User: The target is the bacterial DNA repair protein RadC: MILDSVRLELVTDHRFEIDMETNYAFGVECAGEIFSKKIGKSNVENVGLICLDSTNRIINYACVAIGSIESVKVSIAEIFKIALLSNSSQIIIAHNHPSGVLEITEADISLTKKIGTIAKIFDIKLIDSLIVNSKEEVLSIRENFFMEEA

The starting binder is this nanobody: EVQLVESGGGLVQAGGSLRLFCAASGFTVSSRYMAWLRQAPGKRREWVAYINHDGSTEYADSVRDRFTISRDNAKNTVSLQMNSLKPEDTAIYFCAAGRLVYINRIKTESGYRHWGQGTQVTVSS

Folding the sequences together gives this model.
Amino acid sequence: MILDSVRLELVTDHRFEIDMETNYAFGVECAGEIFSKKIGKSNVENVGLICLDSTNRIINYACVAIGSIESVKVSIAEIFKIALLSNSSQIIIAHNHPSGVLEITEADISLTKKIGTIAKIFDIKLIDSLIVNSKEEVLSIRENFFMEEA
Amino acid sequence: EVQLVESGGGLVQAGGSLRLFCAASGFTVSSRYMAWLRQAPGKRREWVAYINHDGSTEYADSVRDRFTISRDNAKNTVSLQMNSLKPEDTAIYFCAAGRLVYINRIKTESGYRHWGQGTQVTVSS
Repeated sequence: MILDSVRLELVTDHRFEIDMETNYAFGVECAGEIFSKKIGKSNVENVGLICLDSTNRIINYACVAIGSIESVKVSIAEIFKIALLSNSSQIIIAHNHPSGVLEITEADISLTKKIGTIAKIFDIKLIDSLIVNSKEEVLSIRENFFMEEA
Repeated sequence: EVQLVESGGGLVQAGGSLRLFCAASGFTVSSRYMAWLRQAPGKRREWVAYINHDGSTEYADSVRDRFTISRDNAKNTVSLQMNSLKPEDTAIYFCAAGRLVYINRIKTESGYRHWGQGTQVTVSS
């Protein structure tokens, strides 16, 4: 009988350059610029993930979902496979609104709470969940809701 | 390189008017959120007004109906017309710009990354 012995590996899909307004290459502000560039102008909803280390430095970016114009299907497992393989201490998620309207839905809140709860089990902090649009505008779900604990 | 240079400040009597100008280089003013903030002696910098990409404007309650922010795309400038000035308007006035604007922060100094050096406005009684 032949059996495979396997290991896990994170593979770089591509590299990209981003011109940032800030002199700091870390934190929520830097994440917002990356998400705005990567998904903000998309005509369909996308979900992005940024992984960070314990010093708030950005490790990488991943697109974890691409939806239809009316819906986005998010794989929780994909988010945490990437986060765990990246050795993340912290994560930020974001999605775009192709309409340009920055409103927080009940689905956004529910997803944010769910990801935050699961992240905590892995000793990972979900710092924020962001909504971006094509106008380079960002809405922070954390700053709009005083969601300190669930 | 992004640069902002304010001008038009000075000494004026209460009830008078001044017009501040902000000359921008390294970007087009219509591609940014542009704002005026001010810092009175011993106080924190406070937001005064902004003009967004589409030309819509918003003002702090303390200056509403007295101040007008506008931009001139041909000259690549933003201006602040200040009427009915009061001694309480005495401050250093700063021009500020941001490409990416966090909606939660657009009425605070943390919402803007690029700043001019400021121009002094003094309103005497």

How does it sit?

Advisor: All structures and outcomes here are model predictions, so experiments could tell a different story. Numbering is sequential along each chain, not an antibody scheme.

The binder's CDR3 lies along a target strand, with V101 and I103 making backbone hydrogen bonds to it. Binder L100 and Y102 rest between that strand's V138 and the target helix bearing V28, E29, G32 and E33. Around them, binder R32 forms a salt bridge with target E21, R99 with target E33, and R105 with target E29 and E143.

User: What do the binder mutations I103→Y and N104→T do?

Advisor: I103 lies against target E137 and L139, while N104 touches target E143 and hydrogen-bonds to N144 and the S140 backbone. Computed binding goes down. The mutant has no reliable pose, and neither mutation can be singled out.

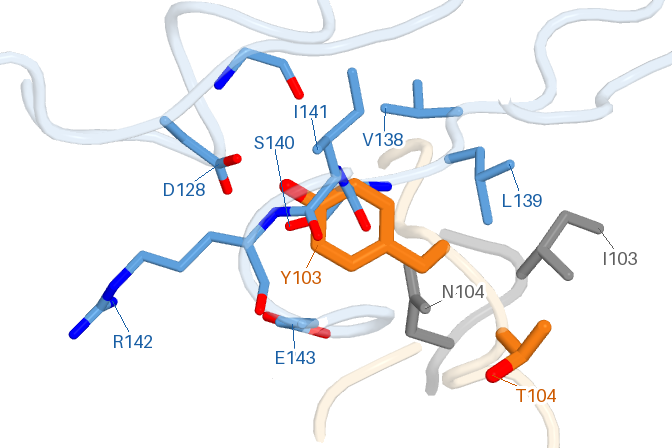
I103→Y and N104→T overlaid on the earlier pose near target L139, S140 and E143, with old side chains gray, new ones orange and target residues blue. Only one of the repeated predictions is pictured each time, with dashes for its possible hydrogen bonds; a bond that most other predictions lack is treated as absent in the text.

User: What about H53→S?

Advisor: H53, in CDR2, only grazes target K135. Serine is predicted to impair binding. Its placement is uncertain, and so faint an original contact doesn't explain the loss.

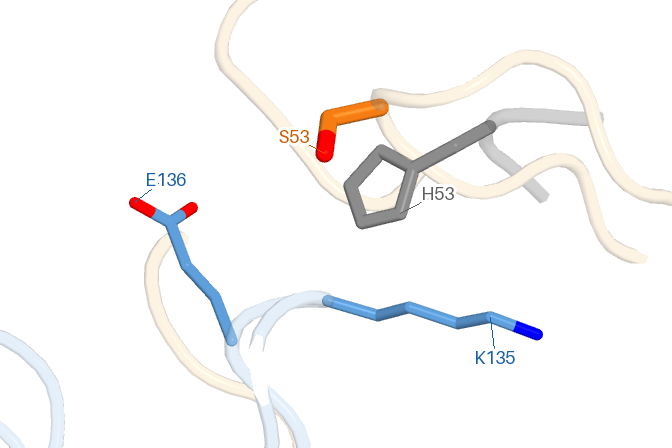
H53→S beside target K135 and E136.

User: And R105→E with R113→A?

Advisor: R105 pairs with target E29 and E143, and R113 leans on target E21 and T22. Together the mutations are expected to hurt. No dependable pose emerges, but a glutamate between two acids would probably be repelled, and alanine may also give up packing.

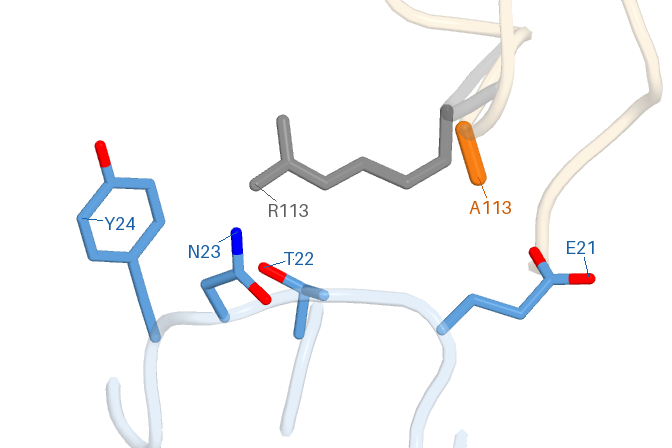
R113→A overlaid on the earlier pose near target E21 and T22.

User: Suppose R105→Y comes alone?

Advisor: This replaces the arginine bridging target E29 and E143, and computed binding goes down. The new contacts are unclear, though a neutral ring cannot supply those salt bridges.

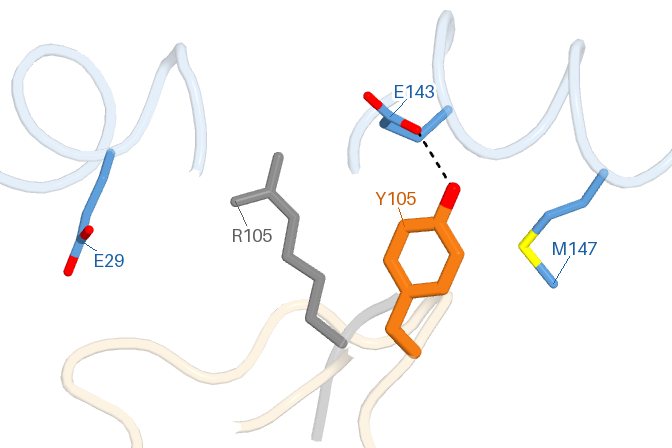
R105→Y near target E29 and E143.

User: How does N104→D fare?

Advisor: N104 bonds to target S140 and N144, next to E143. Aspartate is predicted to impair binding, so the start remains the running best. There is no trustworthy pose, but losing the amide's hydrogen-bond donor and adding negative charge beside target E143 are plausible costs.

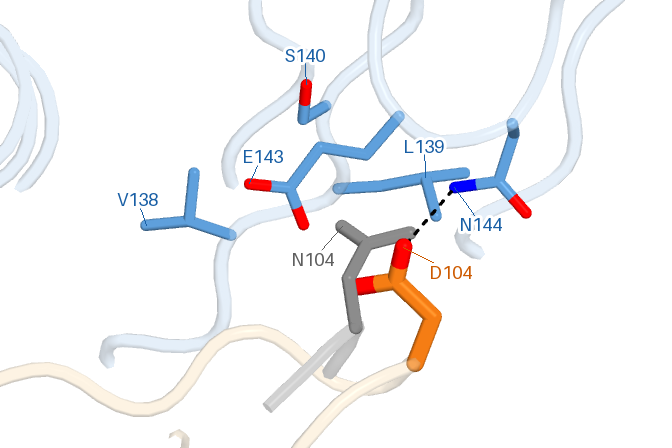
N104→D near target S140, E143 and N144.

User: What happens with H53→R and Y102→F?

Advisor: H53 brushes target K135. Y102 sits against target V28, E29 and V138, hydrogen-bonding to the backbone of the first two. Computed binding goes up, making this the running best. R53 forms a salt bridge with target E136, while F102 keeps the packing without the hydrogen bonds. The added charge pair may help, and the hydroxyl seems dispensable, but their effects aren't separated.

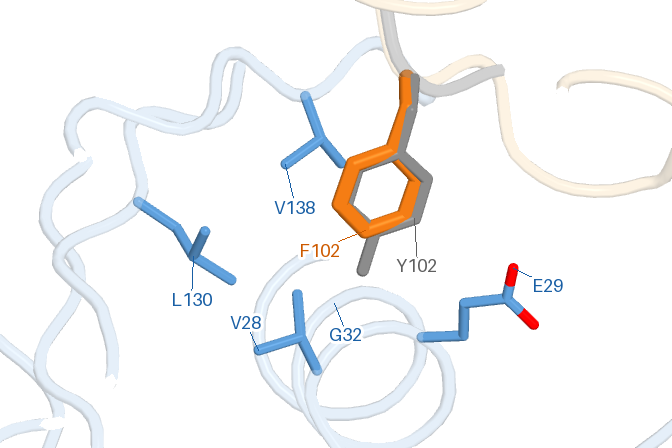
Y102→F among target V28, E29 and V138.

User: From there, what about R105→P?

Advisor: R105 still bridges target E29 and E143. Proline is expected to hurt. It makes no lasting target contact, and binder N104 stops packing against target S140, although binder R113 reaches target E29. Losing the positive charge is again a likely cause.

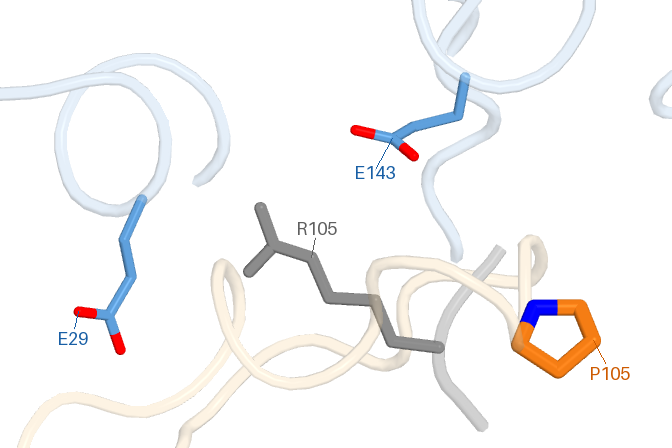
R105→P beside target E29 and E143.

User: And N104→R together with R105→Y?

Advisor: The original pair contacts target S140, N144, E143 and E29. Computed binding goes down sharply, and the mutant cannot be placed with confidence. An arginine one position earlier apparently doesn't stand in for R105.

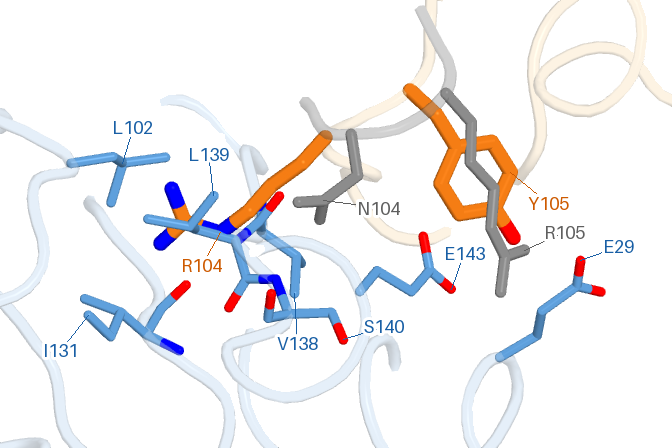
N104→R and R105→Y overlaid on the earlier pose near target E29, S140 and E143.

User: What do R32→Y and V101→T do?

Advisor: Binder R32, in CDR1, pairs with target E21, and V101 bonds backbone to backbone with target E136 and V138. The combination is predicted to impair binding. Y32 touches and hydrogen-bonds to target E21, while T101 keeps the backbone bonds and adds contact with target E137. The lost salt bridge or threonine's polarity could be responsible.

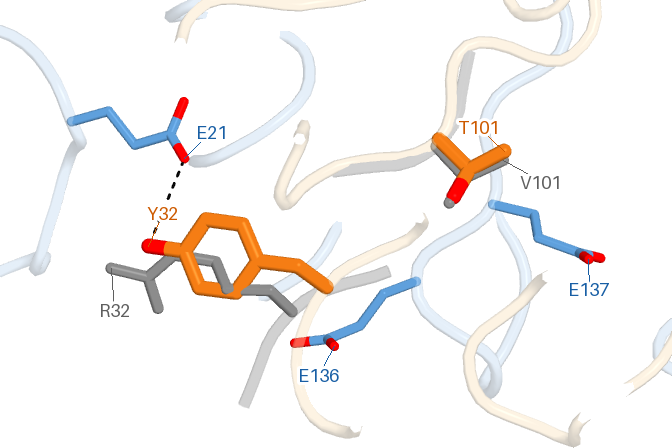
V101→T and R32→Y with target E21, E136 and E137.

User: How about N104→Y?

Advisor: N104 nestles against target S140 and E143, bonding to the S140 backbone and N144. With tyrosine, computed binding goes down. The new residue touches and bonds to target N144 only, suggesting that the hold on S140 matters more.

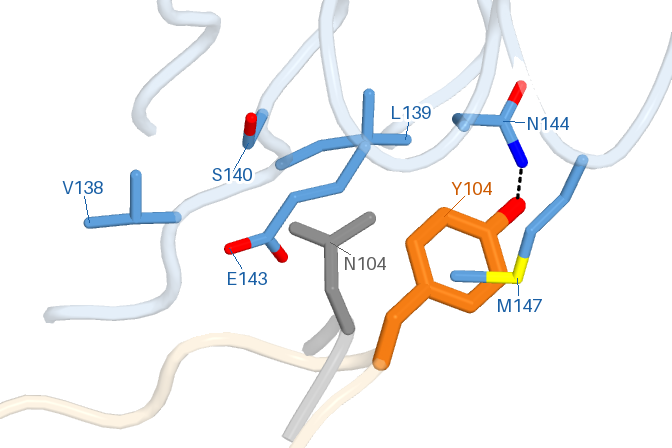
N104→Y near target S140, E143 and N144.

User: What does F102→W do?

Advisor: F102 rests on target V28, E29 and V138. Tryptophan is predicted to improve binding and joins the running best. It keeps those contacts and adds target G32 and L130, although binder I103 loses touch with target L102. The larger ring probably fills the space between helix and strands better, where glycine's lack of a side chain leaves room.

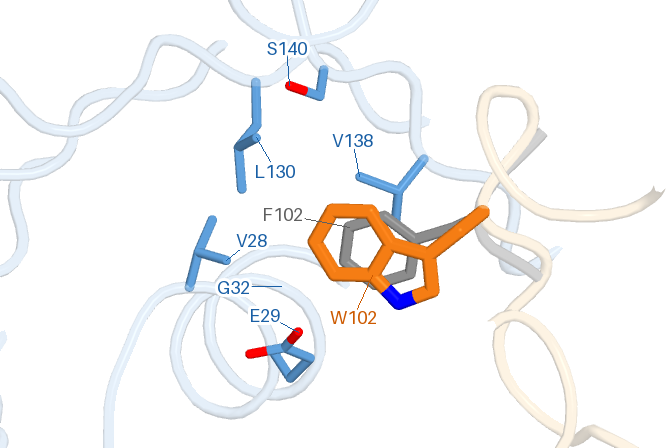
F102→W among target V28, G32, L130 and V138.

User: And R53→Q with H114→R?

Advisor: R53 has a salt bridge to target E136, and H114, in CDR3, hydrogen-bonds to target E21. These mutations are expected to hurt. Q53 makes only a hydrogen bond to target E136, while R114 gains a salt bridge to target E21 and bonds to its backbone. Perhaps the new charge pair is worth less than the old one, though neither mutation is isolated.

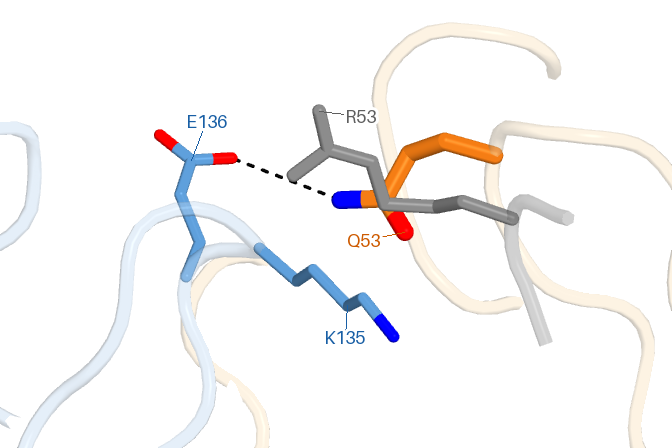
R53→Q beside target K135 and E136.

User: What about N104→W?

Advisor: N104 bonds to the target's S140 backbone and lies against S140 and E143. Computed binding goes down a long way. Tryptophan touches target L139 and N144 instead, without that bond. As with tyrosine, bulk seems a poor substitute for a small, well-placed amide.

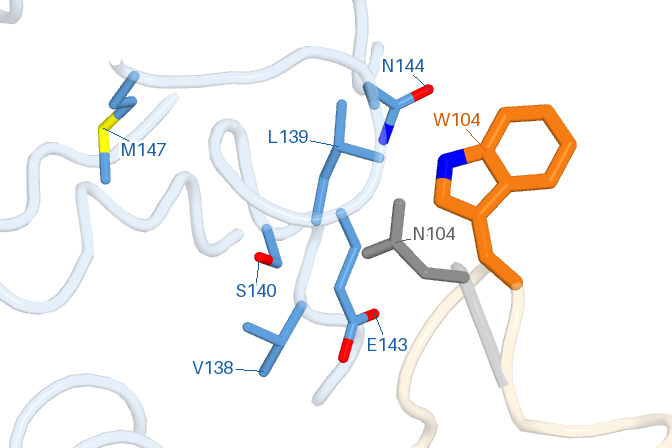
N104→W near target L139, S140 and N144.

User: How do R32→N and G98→T fare?

Advisor: Binder R32 pairs with target E21, while G98, in CDR3, has no persistent target contact. The pair is expected to help, and both carry forward in the running best. Neither new residue steadily touches the target, but binder R99 trades its bond to the target's D19 backbone for packing and a salt bridge with E136. An indirect shift of the loop may be responsible; neither mutation can take the credit alone.

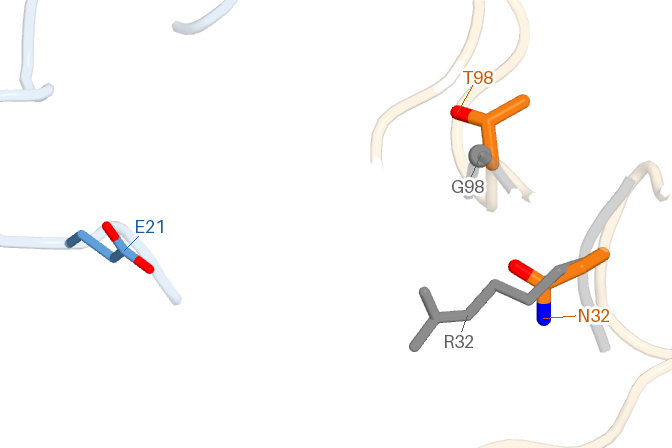
R32→N and G98→T with target E21.

User: What happens with R99→S and W102→N?

Advisor: R99 bridges target E33 and E136, and W102 contacts target V28, E29, G32, L130 and V138. These mutations are predicted to impair binding severely. S99 scarcely reaches target E136. N102 hydrogen-bonds to target E29 and E143 but packs only against V28, and binder R105 loses target E29. The new polar bonds apparently cannot repay the lost packing and salt bridges.

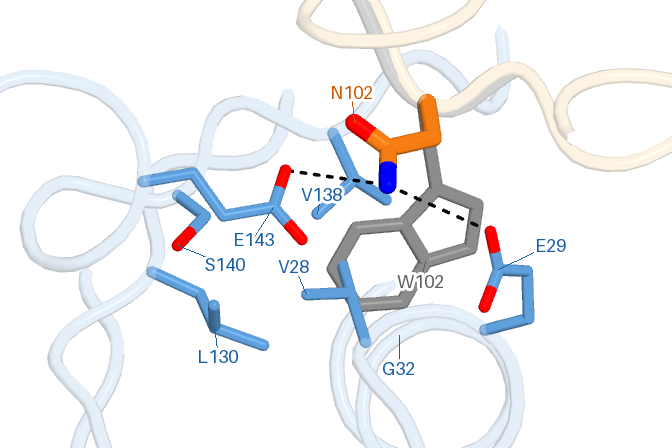
W102→N near target V28, E29 and E143.

User: And V101→G with W102→F?

Advisor: V101 bonds to the backbone of target E136 and V138 and touches E137, while W102 spans helix and strands. Computed binding goes down steeply. G101 keeps only the bond to target V138, F102 misses target G32 and L130, and binder Y33 loses its hydrogen bond to target E137. Flexible glycine may loosen the strand pairing, compounding the cost of the smaller ring.

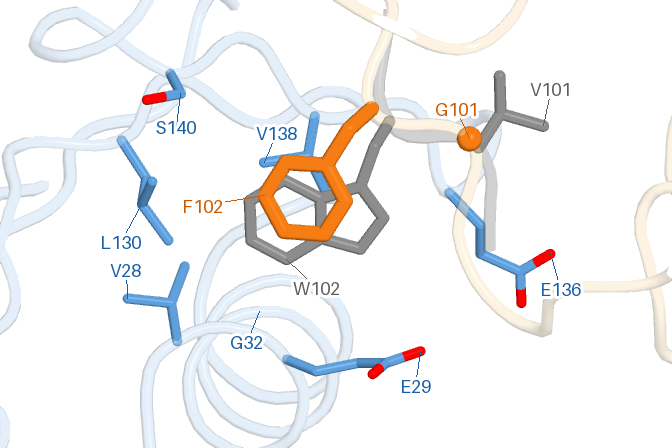
W102→F and V101→G near target G32, L130, E136 and V138.

User: What about W102→Y?

Advisor: W102 touches target V28, E29, G32, L130 and V138. Tyrosine is expected to hurt. It hydrogen-bonds to the backbone of target V28 and G32 but no longer packs against G32 or L130, and binder I103 loses target L139. Filling this pocket seems to count for more than polar bonds.

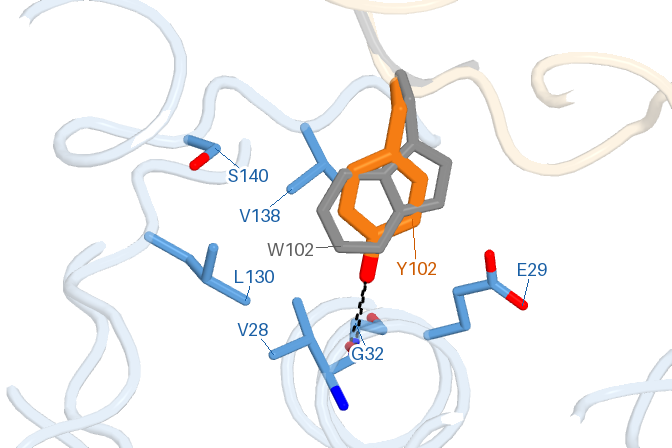
W102→Y among target V28, G32, L130 and V138.

User: Which design comes out best overall?

Advisor: The one carrying R32→N, H53→R, G98→T and Y102→W, with a confidently modelled interface and computed binding far above the start: EVQLVESGGGLVQAGGSLRLFCAASGFTVSSNYMAWLRQAPGKRREWVAYINRDGSTEYADSVRDRFTISRDNAKNTVSLQMNSLKPEDTAIYFCAATRLVWINRIKTESGYRHWGQGTQVTVSS

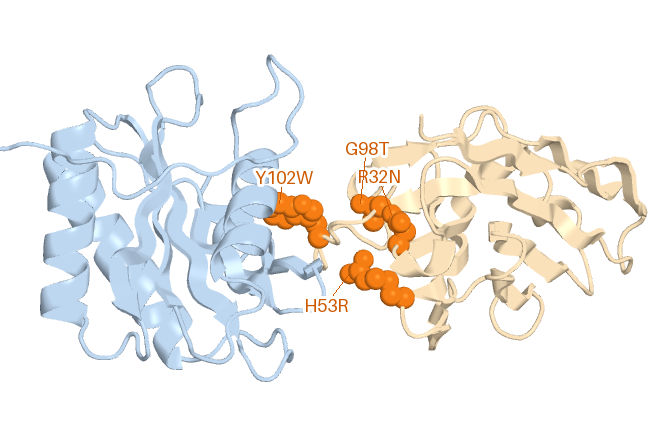
The whole final complex, with the target pale blue, the binder pale orange and side chains that differ from the start as orange spheres.

User: So what does this target want from a binder?

Advisor: The predictions favor a CDR3 that pairs with the target's E136–V138 strand through binder V101 and I103, with L100 packed alongside. They prefer tryptophan at binder position 102, filling the pocket between helix and strands, and asparagine at 104, bonding to the target's S140 backbone.

The surrounding acids suit arginine at binder positions 99 and 105, and probably 53, which in the final model bonds to the target's K135 backbone. Placement seems to matter more than total charge, since the best design does without a salt bridge to target E21.

The predictions argue against smaller side chains at binder position 102, acidic or bulky ones at 104, and losing the positive charge at 105. Serine at 99 and glycine at 101 also look unfavorable, though each appears only alongside another mutation.